The binder covers a mostly helical surface of a bacterial superoxide dismutase, where exposed aromatic and aliphatic side chains lie among charged residues and polar loops. It is a 70-residue minibinder, and it lays two helices across this surface.

Target sequence: MSTPKIPLPFSGNPAGLSEQTLNIHHDKLYYGYVDKKDEIQEKLNGLSRGGDVASANQTYSELRALKDGETFAVNGVYLHEWYFENMGGDGQMQGPLAQALTQEYGSLENFISYFSACGLAARGWTVLAWDTHDQALRVYTGDAHNQGGVWGAIPLLVMDVYEHAYFMDFGSDRKTYIKNFMTNINWSKVEDRYSKIQNMSSVN

Starting binder sequence: GIAAEAKRVKNELVIVAAEREAKDPPFGMRIYDEVESLLEQADEAIDEGDEERMREVIERQRRLIERIRQ

The two are predicted to dock like this:
Amino acid sequence: MSTPKIPLPFSGNPAGLSEQTLNIHHDKLYYGYVDKKDEIQEKLNGLSRGGDVASANQTYSELRALKDGETFAVNGVYLHEWYFENMGGDGQMQGPLAQALTQEYGSLENFISYFSACGLAARGWTVLAWDTHDQALRVYTGDAHNQGGVWGAIPLLVMDVYEHAYFMDFGSDRKTYIKNFMTNINWSKVEDRYSKIQNMSSVN
Amino acid sequence: GIAAEAKRVKNELVIVAAEREAKDPPFGMRIYDEVESLLEQADEAIDEGDEERMREVIERQRRLIERIRQ
């Protein structure tokens, strides 16, 4: 079964991002990760169901190459879908998650400052997540699609800081891109993600 | 002029790198720092209006674009 290609869930030019940037990011990059994910999973299904795995090793093997590419492509799909889904709003932070962030960081302003600074420190992604092990809100960064993820952390707010996300529109001014991103978050989507996690954590 | 050319080649590098990353993610990750550095140098040269530096950056960007397309 092929992975569905999800359309952009917003219209216009959120965060000051041009139509050209959005079309390349979605139609070329995201679609490319979807196609690559399906390609790799088909090959791995063949290998796992009686294919030749006798040559497997951690340095020079087809299986090594496929497994390395697998997590890059799979996370490329997921991170981009989350990112697009939490864009195109008015950035108004209201609700139980906003209250929890105020408590954790002392203020929403402190959270925004910290999340933005993490965006400047990262090479690929900045993610507010629910850490299921510690039952805590955490900001994690990743320098690649398959680097920096924490197993058992569920993403809530996802920000792409790869140059392809902003560079044609903002150049080297990542700080201004981040400010525009923060004011255009679809916060109701982020609150919905949090609500679903909190409902799973309660006895229901 | 040279500034317009530098902007065009800069944007081409962004597009070419993005296309290659989508088709060959491991290759894209191996060249990430080189692409990022050269994009920043291009932006700096354009902002400063330094025509000789812009010509140097354009040549380096075109070489990198050729490598990415291989």

Every complex described here is a computed model, and every binding outcome is a prediction drawn from such models, with nothing measured. Each candidate makes one or two swaps in the binder and is compared with the working design, the best version up to that point.

## Candidate 1: Y32→R

We begin on the binder's second helix. Y32 rests against target R123 and Y162, with hydrogen bonds to E163 and the backbone of R123. With arginine in its place, the modelled interaction gets much stronger.

R32 keeps the backbone bond to target R123 and adds one to the backbone of D143. Arginine is well suited to donating hydrogen bonds to loop carbonyls, which plausibly outweighs the nearby positive charge of R123. Shifts elsewhere may contribute: binder E21 bonds to target Y162 and binder E36 forms a salt bridge with R123, although binder A22 and K23 lose contacts. This becomes the working design.

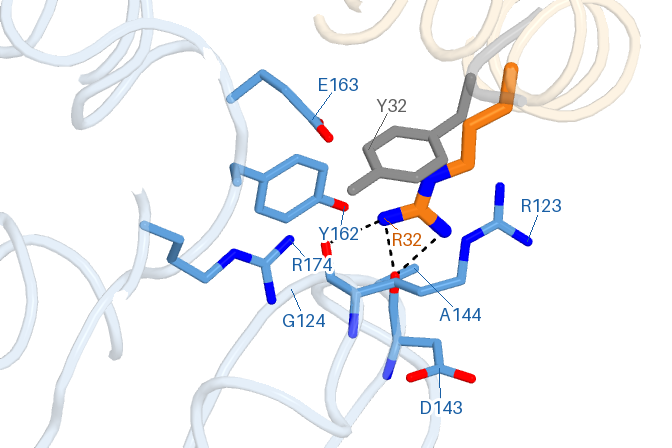
Y32→R, with the old side chain in gray, the new one in orange, and target residues including R123, D143, Y162 and E163 in blue. Dashes in these pictures mark polar contacts in a single prediction; the discussion ignores those that don't recur across predictions.

## Candidate 2: E36→D

One turn along, binder E36 pairs with target R123 while lying against the negatively charged E163. Shortening it to aspartate is disfavored by the calculation.

D36 retains the salt bridge and stays close to the charge of E163, but no longer packs against that residue. It may therefore pay for the repulsion without the compensating contact. We keep E36.

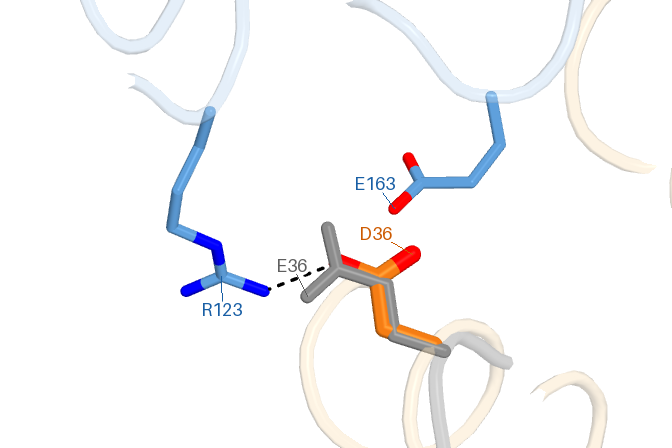
E36→D beside target R123 and E163.

## Candidate 3: N11→Q

On the first helix, binder N11 sits against target M168. Glutamine offers the same amide on a chain one carbon longer. The predicted effect is strongly negative.

Q11 only grazes M168. The likely reading is that asparagine's length suits this spot, and the longer chain cannot settle in the same way. N11 stays.

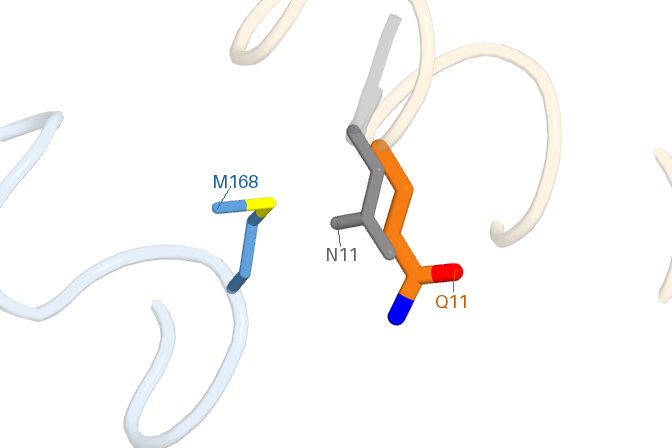
N11→Q next to target M168.

## Candidate 4: K10→R

The neighbouring binder residue, K10, leans on the ring of target F167. Swapping it for arginine, which preserves the positive charge, is predicted to be advantageous.

R10 touches the same residue, so the contacts alone don't explain the gain. Its flat guanidinium group may simply lie better against an aromatic ring. R10 joins R32 in the working design.

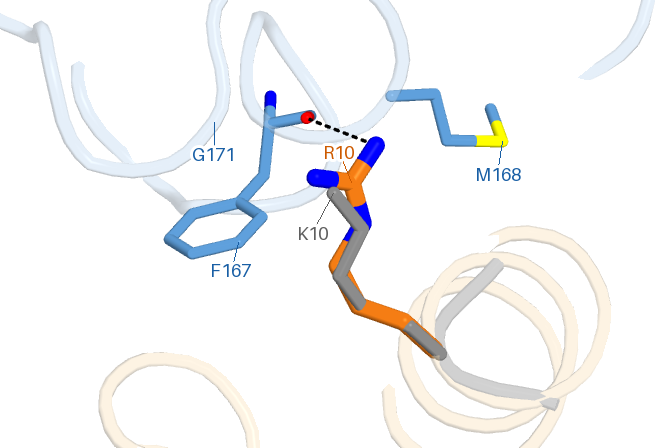
K10→R with target F167, M168 and G171.

## Candidate 5: A18→S + E19→D

Further along the first helix, A18 nestles against target L29 and H164, while binder E19 only brushes target K28 and L29. We add a hydroxyl to the first and shorten the second. The predicted effect is neutral.

S18 keeps its packing and hydrogen-bonds to H164, and D19 forms a salt bridge with K28. New polar contacts must repay the cost of displacing water, and these may just break even. Neither swap is kept.

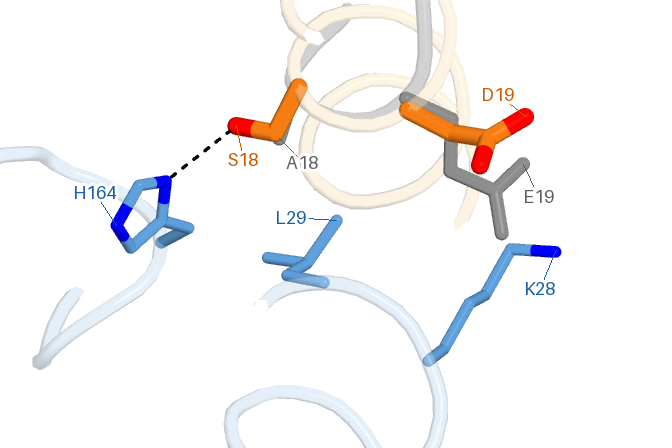
A18→S + E19→D facing target K28, L29 and H164.

## Candidate 6: V14→I + E36→D

Binder V14, on the first helix, fits among target H164, F167 and M168. It grows to isoleucine, while binder E36, between target R123 and E163, again becomes aspartate. The modelled interaction gets much weaker.

I14 has the same neighbours as valine, and D36 again loses its packing against E163. The aspartate alone did less harm in an earlier background, which suggests that isoleucine crowds a snug site, though it is never tested separately. We discard the pair.

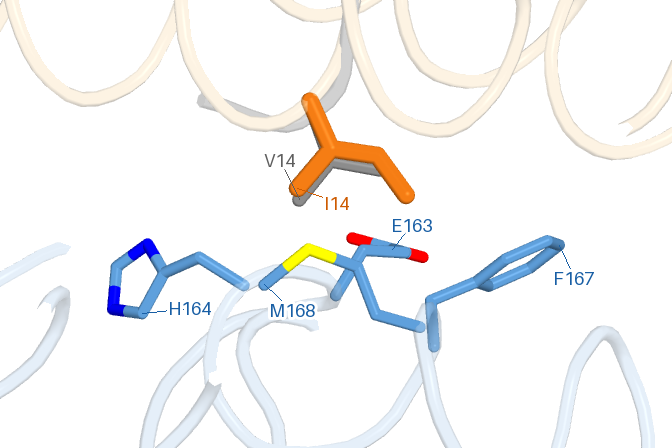
V14→I among target E163, H164, F167 and M168.

## Candidate 7: E19→G + E36→Q

Here the binder gives up two negative charges: E19, at the fringe of target K28 and L29, and E36, the salt-bridge partner of target R123. The calculation treats the pair as tolerated, with no real gain.

G19 has only a glancing contact with L29, and Q36 hydrogen-bonds to R123. Position 19 may contribute little, while at 36 the lost salt bridge could be offset by relief from repulsion with target E163. The working design stands.

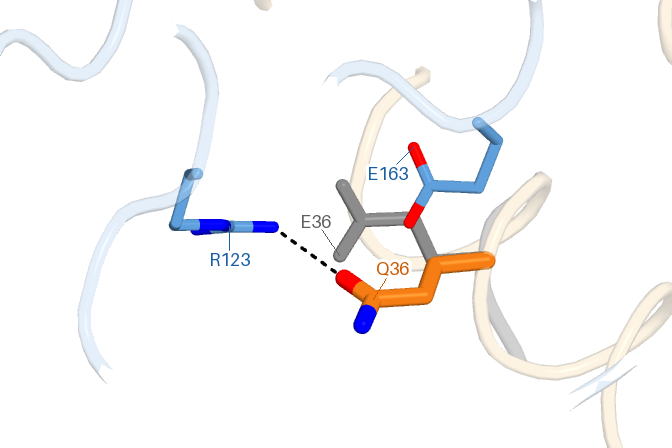
E36→Q near target R123 and E163.

## Candidate 8: E36→S

Now binder E36 changes alone, from a long acid touching target R123 and E163 to a small serine. The modelled interaction stays about as strong.

S36 gives up the salt bridge and forms a hydrogen bond with E163. An attraction and a repulsion disappear together, apparently in an even trade. We continue with glutamate.

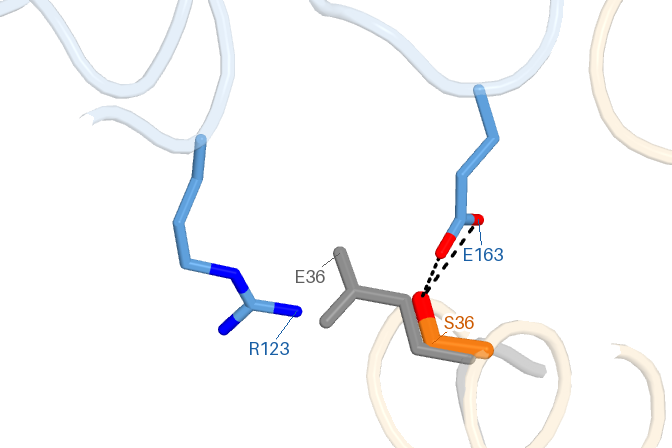
E36→S with target R123 and E163.

## Candidate 9: N11→L

We return to binder N11 and its contact with target M168, this time with leucine, similar in size but nonpolar. The swap is predicted to be severely damaging.

L11 still meets M168, but binder V14 loses its own contact with that methionine. Leucine may disturb how the two binder residues share it, even though a hydrophobic partner looks reasonable. Asparagine remains.

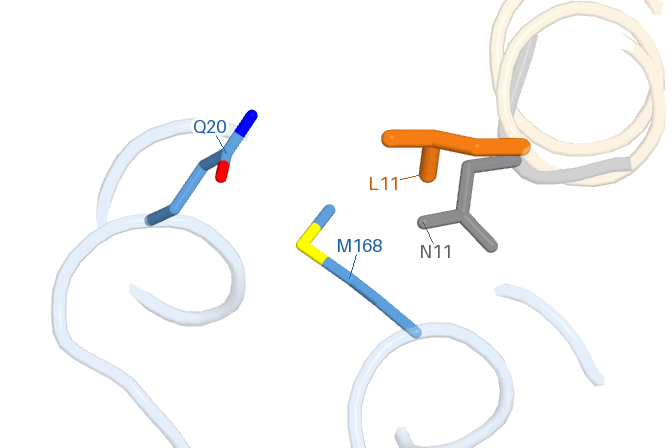
N11→L alongside target Q20 and M168.

## Candidate 10: N11→F

The next swap puts an aromatic ring where binder N11 meets target M168. It is heavily disfavored by the calculation.

F11 reaches target Q20 and I24 as well as M168, yet binder V14 again parts from M168. With glutamine, leucine and phenylalanine all faring poorly, the position seems to need asparagine's compact, polar shape more than it needs extra contact. We keep N11.

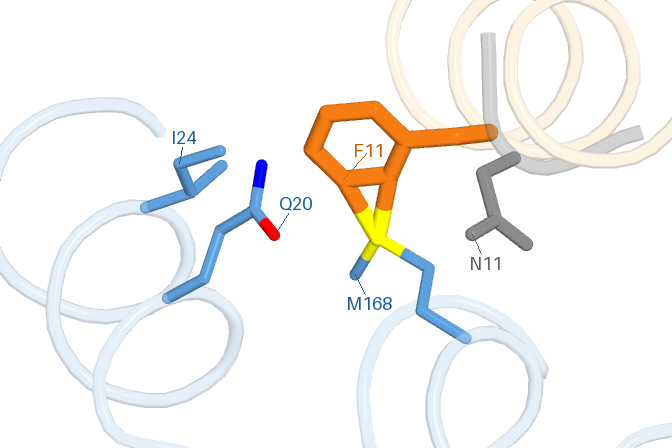
N11→F with target Q20, I24 and M168.

## Candidate 11: A22→V + E36→S

Near the end of the first helix, binder A22 touches only target Y33. It becomes valine, and serine replaces binder E36 beside target R123 and E163. The modelled interaction gets stronger.

V22 spans target L29, G32 and Y33, and S36 hydrogen-bonds to E163. Binder R10 also gains a bond to the backbone of target M168, and binder E40 gains one to target S172. Since serine alone made no difference, valine probably drives the gain by filling the space over the target's glycine. Both swaps enter the working design.

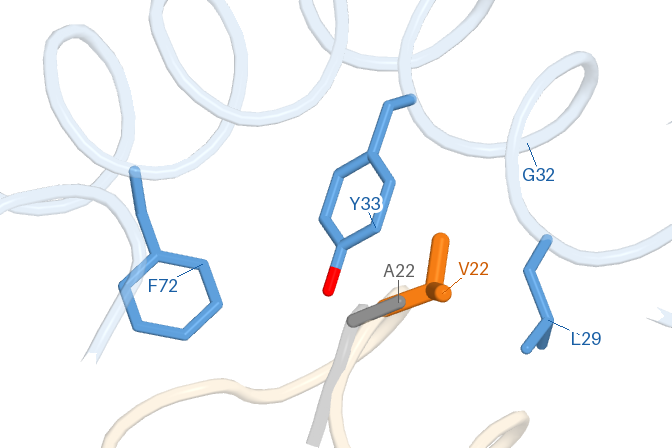
A22→V against target L29, G32, Y33 and F72.

## Candidate 12: A18→K

Binder A18 holds just a methyl group against target L29 and H164. When we substitute the long, charged lysine, the predicted effect is sharply negative.

K18 makes hydrogen bonds to target Y33 and H145. Meanwhile, binder R10 loses its bond to target M168, binder E21 its bond to target Y162, and binder V22 its contact with L29. Because serine was tolerated here as part of a pair, the trouble is probably lysine's bulk or the partial burial of its charge. Alanine stays.

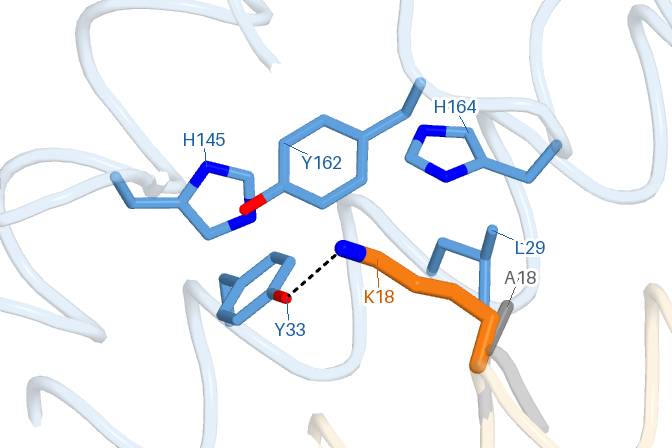
A18→K among target L29, Y33, H145, Y162 and H164.

## Candidate 13: P25→Y + L39→V

Both swaps lie on the binder's second helix, where P25 meets target F72 and L39 lies across target E163 and F167. Together they are disfavored by the calculation.

Y25 keeps F72, reaches target D68 and hydrogen-bonds to target N146, while the shorter V39 loses E163. Binder R10, V14 and E21 each lose a contact too. The bulky ring, the thinner packing at 39, or both could be responsible. Neither is carried forward.

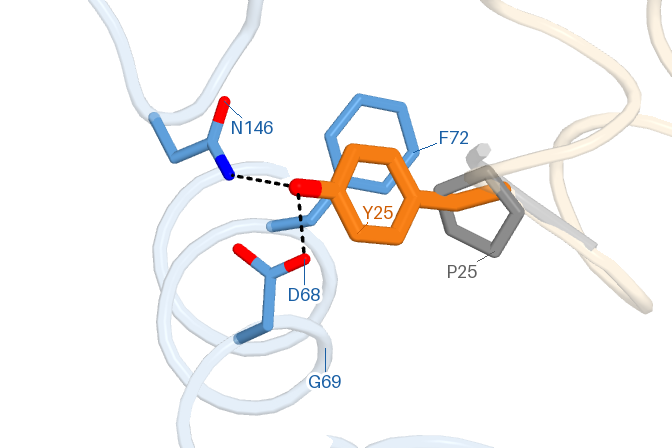
P25→Y near target D68, G69, F72 and N146.

## Candidate 14: S36→M

Binder S36, hydrogen-bonded to target E163, now becomes a long, nonpolar methionine. The swap is predicted to be tolerated, without clear benefit.

M36 lies against target E163 and F167, but serine's hydrogen bond is gone, as is the one from binder E40 to target S172. Added packing seems to balance the lost polar contacts, and we retain serine.

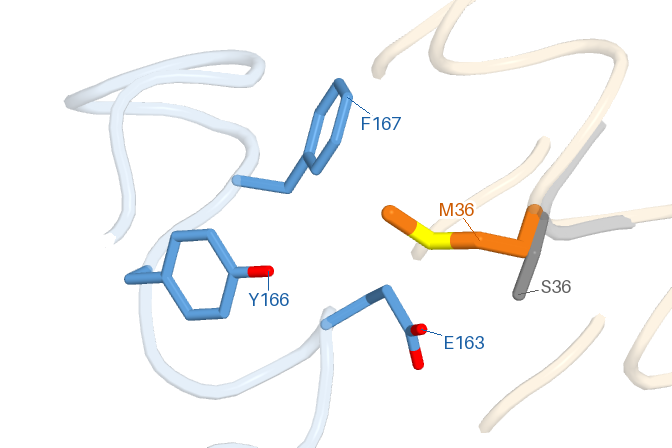
S36→M beside target E163, Y166 and F167.

## Candidate 15: S36→R

The same binder serine, with its bond to target E163, next gives way to a positively charged arginine. The modelled interaction is essentially unchanged.

R36 forms a salt bridge with E163 but approaches the like charge of target R123, and binder E40 again loses its bond to target S172. This mirrors glutamate's situation: between opposite charges, either sign probably earns a reward and a penalty. Serine stays.

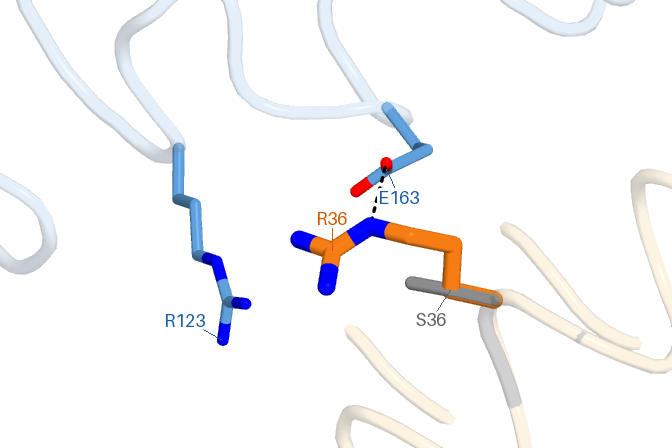
S36→R with target R123 and E163.

## Candidate 16: E19→K + L39→Q

Binder E19, skimming target K28 and L29, has its charge reversed. Binder L39, resting on target E163 and F167, turns polar. The predicted effect is negative.

K19 now lies against K28, another lysine, and Q39 keeps F167 but loses E163. Binder R10 and E40 also lose hydrogen bonds. Position 19 has accepted other swaps, whereas both pairs that remove L39 do worse, so suspicion falls on losing the leucine, although no candidate isolates it. We set both swaps aside.

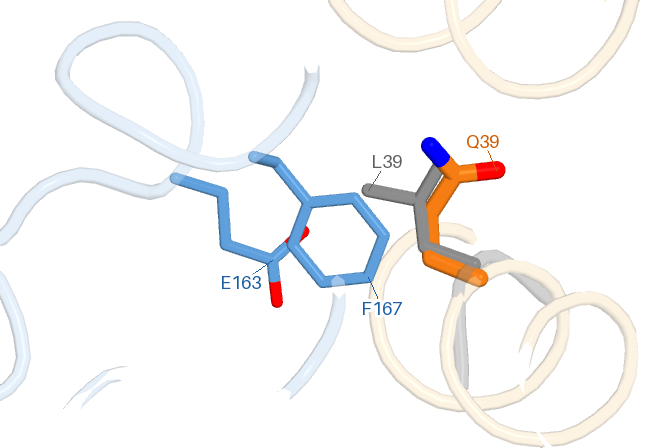
L39→Q facing target E163 and F167.

## Candidate 17: V22→A + D43→E

Binder V22, covering target L29, G32 and Y33, returns to alanine. Late in the second helix, binder D43 lengthens to glutamate; the aspartate touches target F167 and G171 and hydrogen-bonds to both the backbone and side chain of S172. The modelled interaction gets weaker.

A22 reaches only Y33, and E43 only G171. Both positions shed contacts, so this pair alone cannot tell us which loss matters. The working design is unchanged.

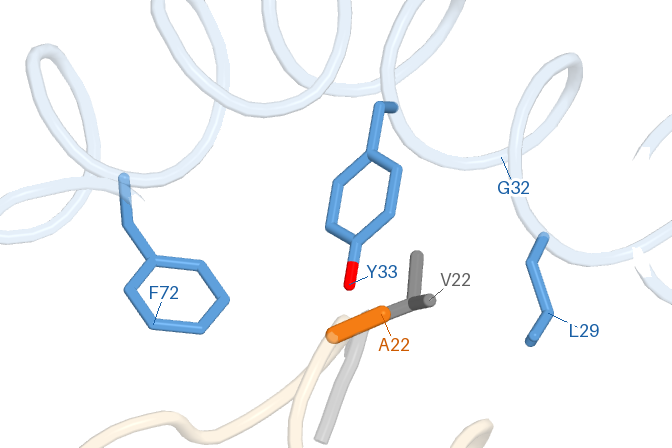
V22→A with target L29, G32, Y33 and F72.

## Candidate 18: D43→E

This time binder D43, with its contacts to target F167, G171 and S172, becomes glutamate on its own. The swap is neither favored nor disfavored by the calculation.

E43 touches only G171, so the hydrogen bonds to S172 appear dispensable. That points to the loss of V22 as the likely cost in the previous candidate. We keep D43.

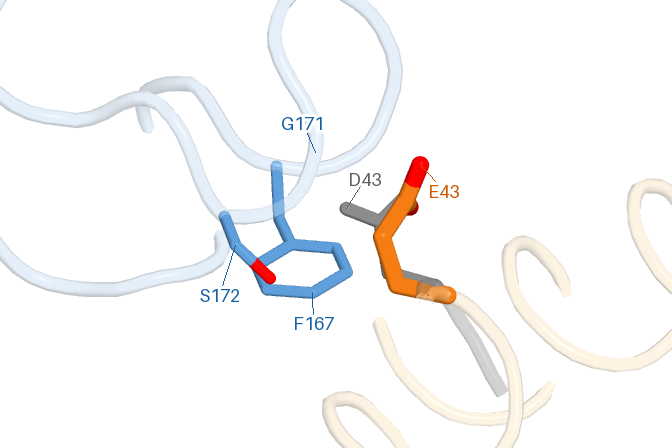
D43→E near target F167, G171 and S172.

## The resulting design

The best design overall is candidate 11, which carries K10→R + A22→V + Y32→R + E36→S. Its modelled interaction is much stronger than that of the starting binder, and its interface is predicted with confidence.

Final binder sequence: GIAAEAKRVRNELVIVAAEREVKDPPFGMRIRDEVSSLLEQADEAIDEGDEERMREVIERQRRLIERIRQ

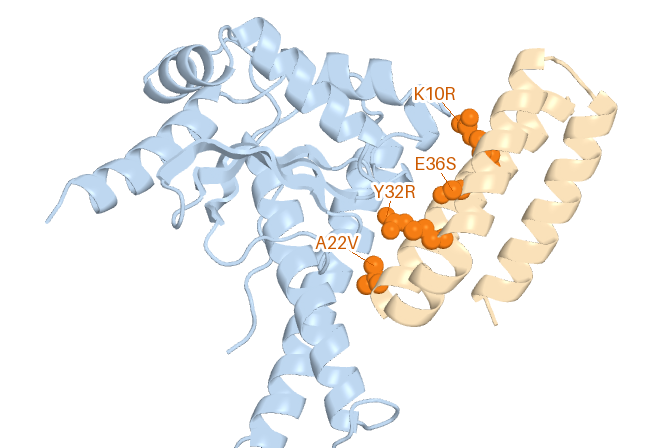
The whole final complex, with the target in pale blue, the binder in pale orange, and side chains that differ from the start as orange spheres.

## What this target wants

The predictions most clearly favor arginine at binder position 32, where it bonds to the backbone of target R123 and D143. They also favor arginine at 10, against target F167, and valine at 22, over target L29, G32 and Y33.

Between binder positions 10 and 22, they favor compact side chains: asparagine at 11, a small residue at 18 and probably valine at 14. Leucine at 39, across target E163 and F167, also seems worth keeping, though the evidence for 14 and 39 comes from paired swaps. There is more freedom at 36, which accepts serine, methionine, glutamate or arginine, at 43, which accepts either acid, and apparently at 19.

The calculation argues against glutamine, leucine or phenylalanine at 11, lysine at 18 and aspartate at 36. On this surface, it tends to favor side chains that fit the available space and leave the binder's packing around target L29, F167 and M168 in place.